Designing a minibinder for a Ferroglobus DsrE family protein

The binder covers a largely hydrophobic patch of the target, a DsrE family protein from Ferroglobus, where helices lie beside strands and loops. The binder has 88 residues and meets this patch mainly with its second and third helices. All structures and binding effects here are computed, not measured, and may be mistaken.

Target sequence: MAEKKLVFVLSKGLNYPDIARTTLMLAALSANLGIKTTVFCFQDGVEIMVKGALDKEEVKPGVPTIRQRLNEAIEAGVKIYVCSQTLVVRKIKEEDIIDEVEVAGAATFIYLALEADKVICIG

Starting binder: SPSFSKLSPKEQEKAVDEAVEYIMENYPKEMELMVKFIDKHGEEEAFHILKIFVGMFGIEEKMAERIAERLLEKLAKRLAKKLAKKSS

Predicted starting complex, target first:
């Protein structure tokens, strides 16, 4: 019996927090439903994975934070990758990326996308 | 350097052509994986994946869309040739 697989692409961060929160929330839900779930981050989505970056997030009453949604996704077993090419372009060091995510490149992304039942990009 | 949208249409096409050539020459494994992706998931989904791939290099969105469109055309033709050979 084939395992269901989803890949979520995250290209937004603090610049579009509703998109980032929704992507991470749906990825967590997917994993909690038993789907093998990956989030692949590039562009601004990588920057939210830099140590301390989410300390800048504005907290609004009644609105979950990106940090909360990220922690939920990690706890649900979502595998999170950050794009190695984005790190190079934006001059971000791998050592400055949080330990909970893995650095991966273009071939890994396309291989994940090929094997997935769907690739989902919100916003 | 000037943004893609500020280039003349002729300059835009030259920049896109050069980027496409660079990608086809330097990422042959990724492009072969994308041919398989087109076969499995179709051209519409492949366009979105190609746009994401191009965006990994920091290329602005409008230029990335044009590059992805051109890559999709080339890769779809490659797939069609492969399918025609299997049927012969």
């Amino acid at each position: 019996m084939a395992e269901k697989k989803l890949v979520f692409v995250l290209s937004k961060g603090l610049n579009y927090p509703d998109i980032a929160r929704t992507t991470l929330m749906l990825a967590a839900l997917s994993a909690n439903l038993g789907i093998k779930t990956t989030v692949f981050c590039f562009q601004d989505g990588v920057e939210i994975m830099v140590k301390g970056a989410l300390d800048k997030e504005e907290v609004k009453p009644g609105v979950p934070t990106i940090r909360q949604r990220l922690n939920e996704a990690i706890e649900a077993g979502v595998k999170i990758y950050v794009c190695s090419q984005t790190l190079v372009v934006r001059k971000i060091k791998e050592e400055d990326i949080i330990d909970e995510v893995e650095v991966a490149g273009a071939a890994t992304f396309i291989y994940l996308a090929l094997e997935a039942d769907k690739v989902i990009c919100i916003g | 350097s000037p943004s893609f949208s500020k280039l003349s249409p002729k300059e835009q096409e030259k920049a896109v052509d050069e980027a496409v050539e660079y990608i086809m020459e330097n990422y042959p494994k990724e492009m072969e994986l994308m041919v398989k992706f087109i076969d499995k998931h179709g051209e519409e989904e492949a366009f979105h994946i190609l746009k994401i791939f191009v965006g990994m290099f920091g290329i602005e969105e409008k230029m990335a869309e044009r590059i992805a469109e051109r890559l999709l055309e080339k890769l779809a033709k490659r797939l069609a040739k492969k399918l025609a050979k299997k049927s012969s």

Each trial makes one mutation in the parent sequence, the best binder up to that point. Target residues are always identified as such; all others belong to the binder.

1. What happens on changing Ile52 to Met in helix 3? Predicted affinity is much lower. Ile52 nestles against the target's Val9, Phe42 and Phe109, whereas the Met variant cannot be placed on the target with confidence. A longer, more flexible chain may fit this hydrophobic spot poorly.

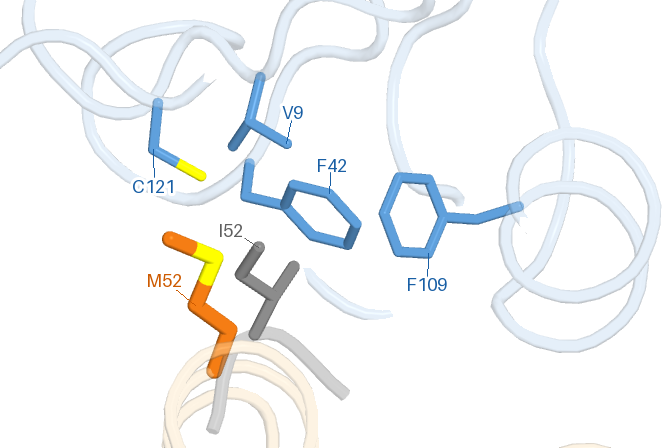
Ile52 to Met near target Val9, Phe42, Phe109 and Cys121, with the old side chain gray, the new one orange and target residues blue. Only one of the repeated predictions is pictured each time, with dashes for its possible hydrogen bonds; the text goes by what most predictions agree on, which may be fewer bonds.

2. How does Phe37 to Tyr, in helix 2, fare? It is predicted to bind far better and becomes the parent sequence. Both rings lie against target Ala113 and Leu114. Elsewhere, Lys29 and Leu33 now reach target Ala107, and Ile52 reaches target Cys121. The added hydroxyl shows no hydrogen bond to the target, so the gain may come from a subtle reseating of the binder.

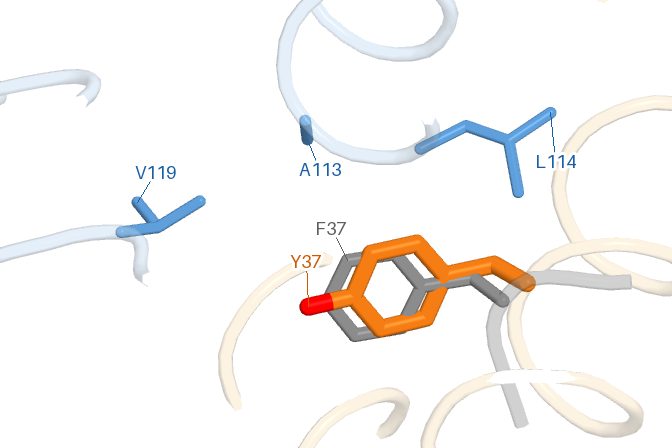
Phe37 to Tyr beside target Ala113, Leu114 and Val119.

3. What does Glu30 to Asp do in helix 2? It is expected to hurt. Glu30 spans the target's Ala106, Ala107 and Ile110, while Asp reaches only Ala107, and contacts from Lys29, His48 and Ile52 also disappear. Asp holds its charge on a shorter stalk, which probably suits this nonpolar surface less well.

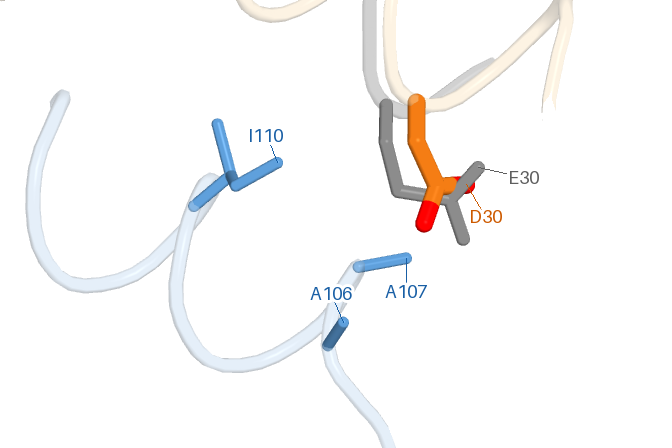
Glu30 to Asp beside target Ala106, Ala107 and Ile110.

4. What follows from Leu33 to Met, one turn along? The modelled interaction gets weaker. Met keeps target Ile110 but trades target Ala107 for Tyr111, while Lys29, Glu30 and Lys40 each lose a contact. Branched Leu may hold helix 2 in place better.

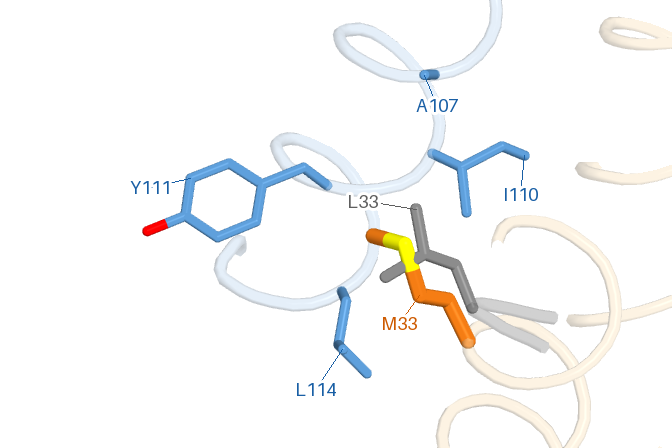
Leu33 to Met among target Ala107, Ile110, Tyr111 and Leu114.

5. What is the effect of Tyr37 to Trp? The mutation is predicted to be severely damaging. Tyr rests on target Ala113 and Leu114, but with Trp no reliable binding arrangement emerges. The double ring is probably too bulky for a site that accepts Phe and Tyr.

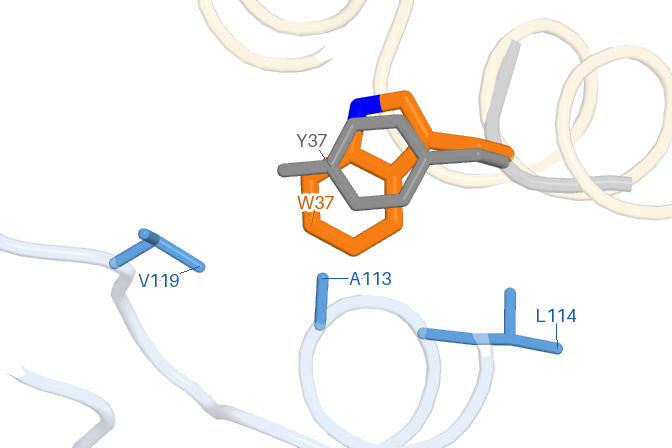
Tyr37 to Trp near target Ala113, Leu114 and Val119.

6. How does the binder respond to Glu30 to Trp? It is predicted to bind far worse. Glu lies across target Ala106, Ala107 and Ile110, whereas the Trp variant's position on the target is uncertain. There may be too little room against this target helix for a large, rigid ring.

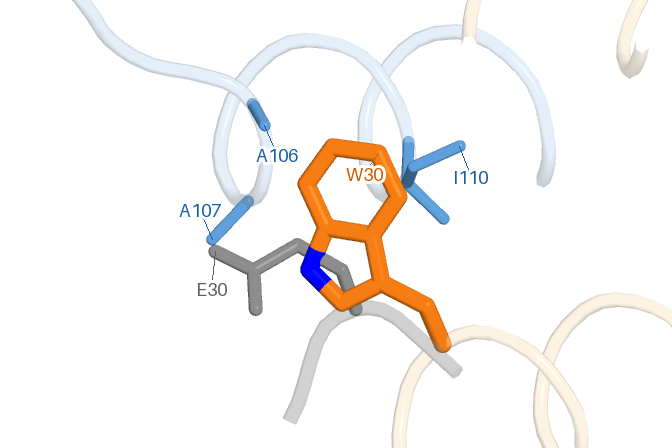
Glu30 to Trp near target Ala106, Ala107 and Ile110.

7. What comes of Lys29 to Asn in helix 2? Predicted affinity is about the same, and the parent sequence keeps Lys. Asn loses the contact with target Ala107, and His48 and Ile52 leave target Cys121. These contacts seem to matter little.

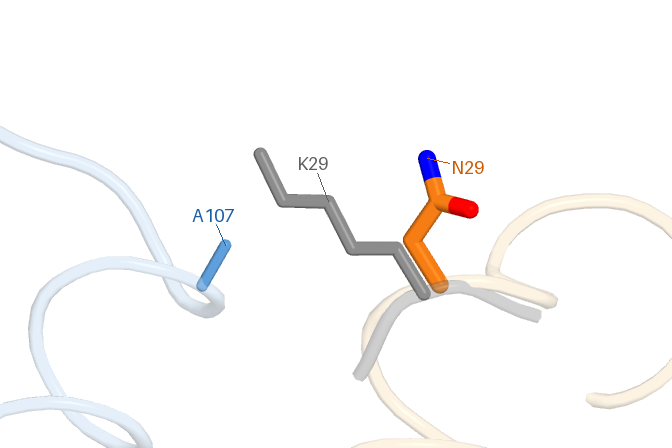
Lys29 to Asn near target Ala107.

8. What about Gly55 to Gln in helix 3? This is expected to help, and it joins the parent sequence. Gly offers a backbone hydrogen bond to target Gln43; Gln instead lays its side chain against target Phe42. Next door, the Met56 backbone gains hydrogen bonds to target Thr86. These gains, perhaps with a steadier helix, appear to outweigh lost contacts with target Cys121 and Ile110.

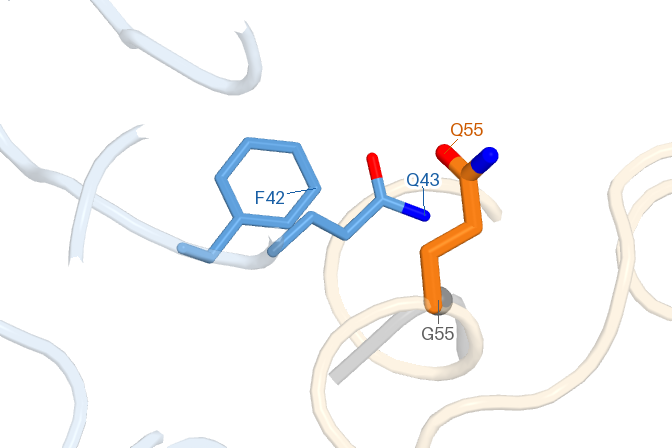
Gly55 to Gln beside target Phe42 and Gln43.

9. How does Ile52 to Val turn out? Predicted affinity is lower. Val still meets target Phe42 and Phe109 but no longer reaches target Val9. Being one carbon smaller, it likely underfills the site, and new contacts from Ile49 and Phe53 do not compensate.

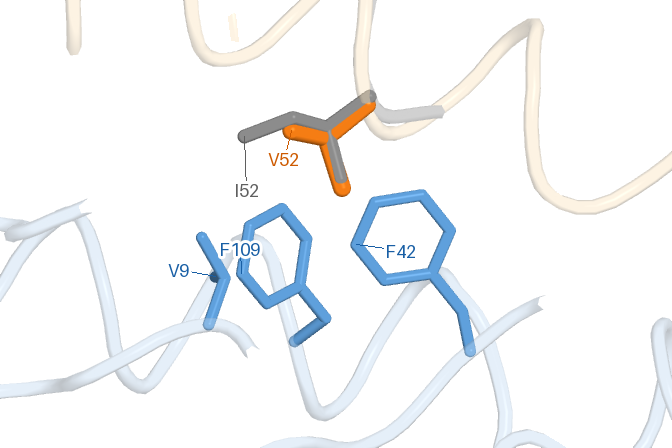
Ile52 to Val near target Val9, Phe42 and Phe109.

10. What does Met56 to Ile do in helix 3? The modelled interaction gets much weaker. Met reaches among the target's Phe40, Phe42, Cys83, Ala106 and Phe109, while Ile touches only Phe42. The backbone bonds to target Thr86 vanish, as do contacts from Ile49, Gln55 and Phe57. This pocket seems to need a long, unbranched side chain.

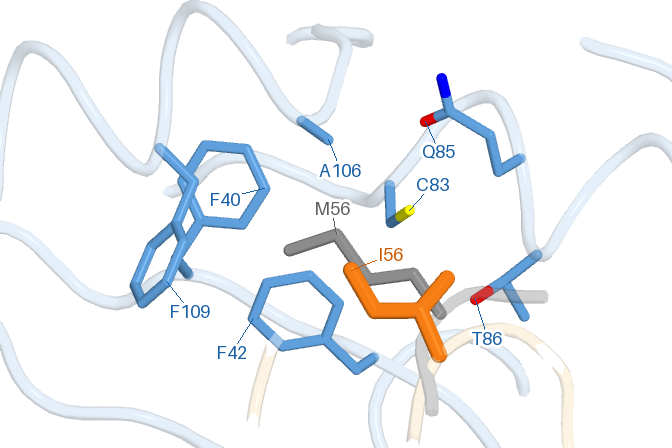
Met56 to Ile among target Phe40, Phe42, Cys83, Gln85, Thr86, Ala106 and Phe109.

11. What is the result of Ile49 to Met, also in helix 3? Predicted affinity falls sharply. Met keeps target Phe109 and Val119 and adds target Ala113. However, His41 loses its hydrogen bond to the backbone of target Leu114, and Met56 loses one to target Thr86. The longer chain may nudge the helices out of place.

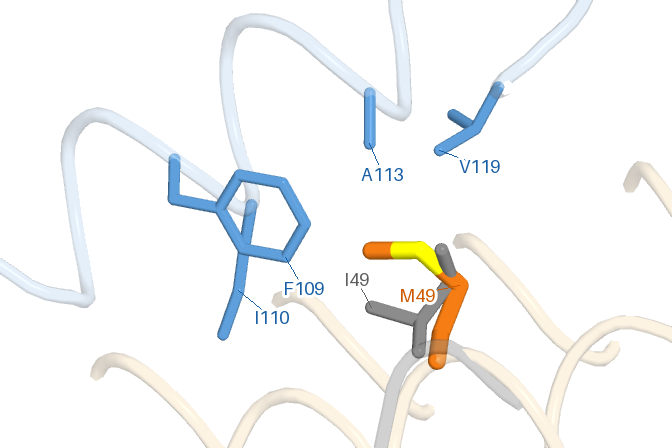
Ile49 to Met among target Phe109, Ile110, Ala113 and Val119.

12. How does Glu45 to Ile fare in the same helix? It is expected to hurt badly. Glu only grazes target Lys118, and Ile makes no lasting contact. The hydrogen bonds from His41 to target Leu114 and from Met56 to target Thr86 are lost too. Opposite charges attract even at a distance, so Glu may contribute more than its light touch suggests.

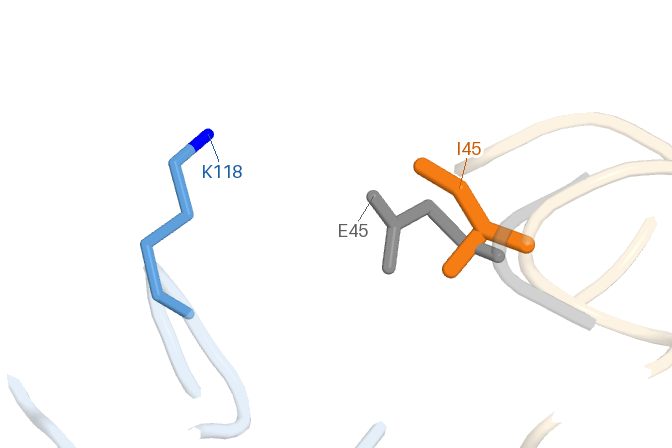
Glu45 to Ile near target Lys118.

13. What happens with Ile52 to Leu? The variant is predicted to bind worse. Leu meets the same target residues, Val9, Phe42 and Phe109, but Gln55 leaves target Phe42 and Met56 loses its bonds to target Thr86. Together with the Met and Val results, this suggests that Ile's shape matters as well as its size.

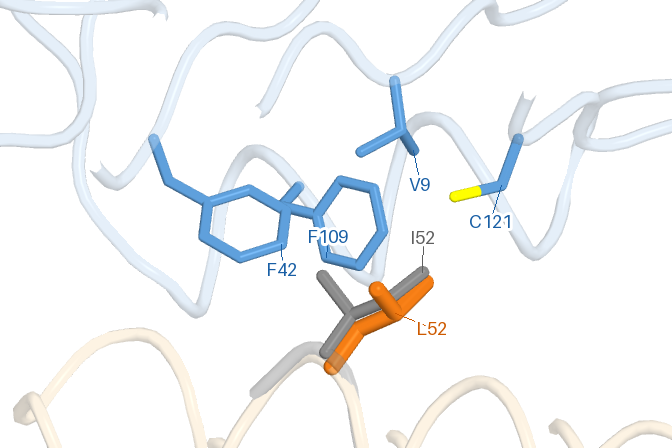
Ile52 to Leu among target Val9, Phe42, Phe109 and Cys121.

14. What does Ile49 to Leu bring? The mutation is predicted to be damaging. Like Met, Leu adds target Ala113 to Phe109 and Val119, while the hydrogen bonds from His41 and Met56 break. Ile's branching close to the backbone probably gives the better fit.

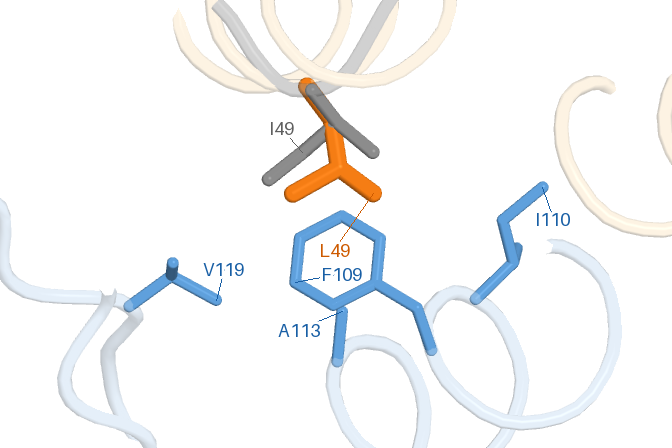
Ile49 to Leu among target Phe109, Ile110, Ala113 and Val119.

15. What is the effect of Glu30 to Met? Predicted affinity is much lower. Met touches target Ala106, Ala107 and Ile110 just as Glu does, so its own contacts do not explain the drop. Elsewhere, Leu33 and Lys40 each lose a contact, and Met56 loses a bond to target Thr86.

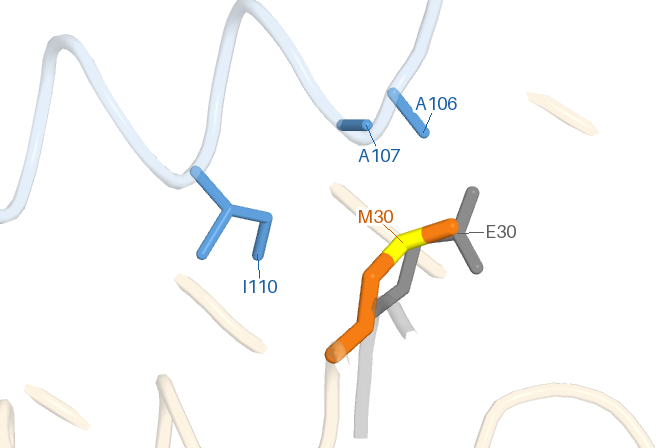
Glu30 to Met beside target Ala106, Ala107 and Ile110.

16. What follows from Gly58 to Leu, in the loop after helix 3? The binder is predicted to bind far worse. Gly brushes target Val89, Leu finds no stable partner, and the Met56 bonds to target Thr86 disappear. The loop may need a backbone bend that Gly adopts most easily.

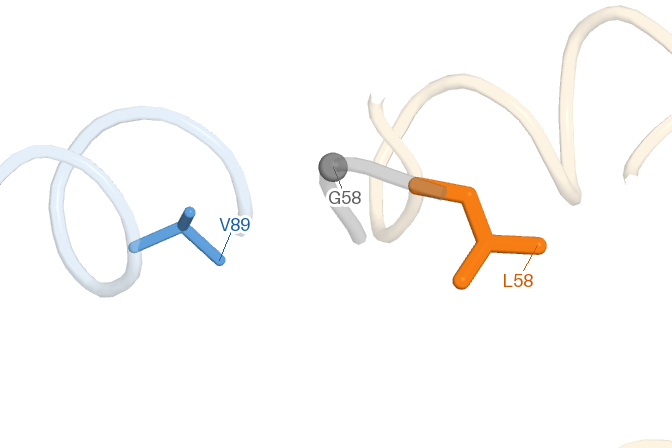
Gly58 to Leu near target Val89.

17. How does Glu45 to Lys turn out? The modelled interaction weakens greatly. A positive charge replaces a negative one close to target Lys118, which likely repels it. Phe53 regains target Ile110, but Gln55 leaves target Phe42 and Met56 loses its bonds to target Thr86. Both replacements at position 45 point to the value of its negative charge.

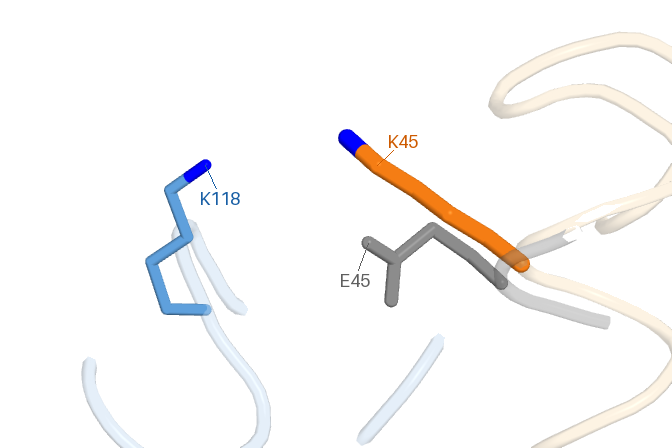
Glu45 to Lys near target Lys118.

18. What comes of Glu30 to Thr? It is predicted to be advantageous and is kept. Of Glu's three target partners, Thr retains only Ile110. Leu33 shifts from target Ala107 to Leu114, Phe53 gains target Ile110 and Phe57 gains target Ala106, while Lys40 and His41 each lose an interaction with target Leu114. A small, uncharged residue may let its neighbors settle better, which would distinguish Thr from charged Asp and larger Met and Trp.

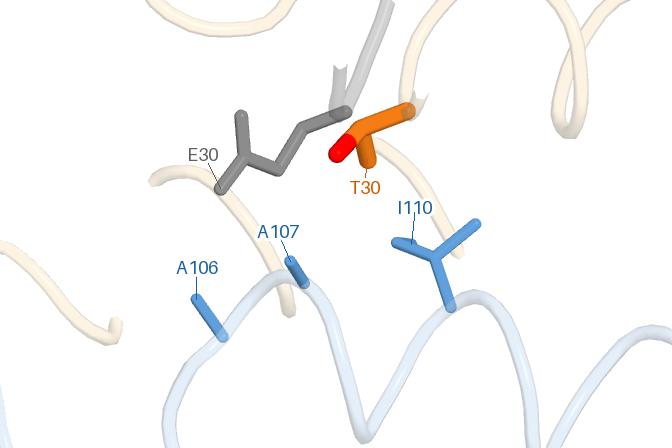
Glu30 to Thr beside target Ala106, Ala107 and Ile110.

The best design combines Phe37 to Tyr, Gly55 to Gln and Glu30 to Thr. Its predicted affinity is far higher than that of the starting binder, and its interface is modelled with confidence.

Final binder: SPSFSKLSPKEQEKAVDEAVEYIMENYPKTMELMVKYIDKHGEEEAFHILKIFVQMFGIEEKMAERIAERLLEKLAKRLAKKLAKKSS

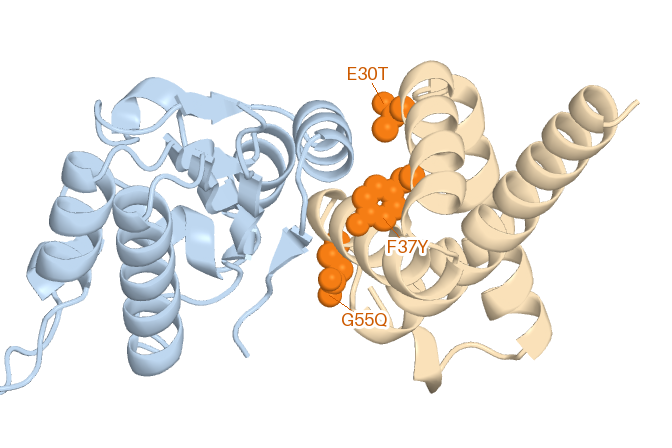
The final complex, with the target pale blue, the binder pale orange and the side chains that differ from the start as orange spheres.

Against this target, the predictions favor closely fitted hydrophobic side chains. On helix 3, they favor Met56 in the pocket around target Phe40, Cys83 and Phe109, with its backbone bonded to target Thr86. They also favor Ile at 49 and 52, both against target Phe109, and Gln55 against target Phe42. Phe53 and Phe57 add contacts with target Ala106, though neither is varied here. At the edges, the preferences are for Glu45, which forms a salt bridge with target Lys118 in the final model, and Gly58 in the loop.

On helix 2, the predictions favor small, neutral Thr30, branched Leu33 and the single ring of Tyr37, covering the target helix from Ile110 to Leu114. They disfavor Asp, Met or Trp at 30, Trp at 37, Leu at 58 and loss of the negative charge at 45. They also warn against seemingly mild hydrophobic swaps at 33, 49, 52 and 56, where even an added contact can come with lost hydrogen bonds elsewhere.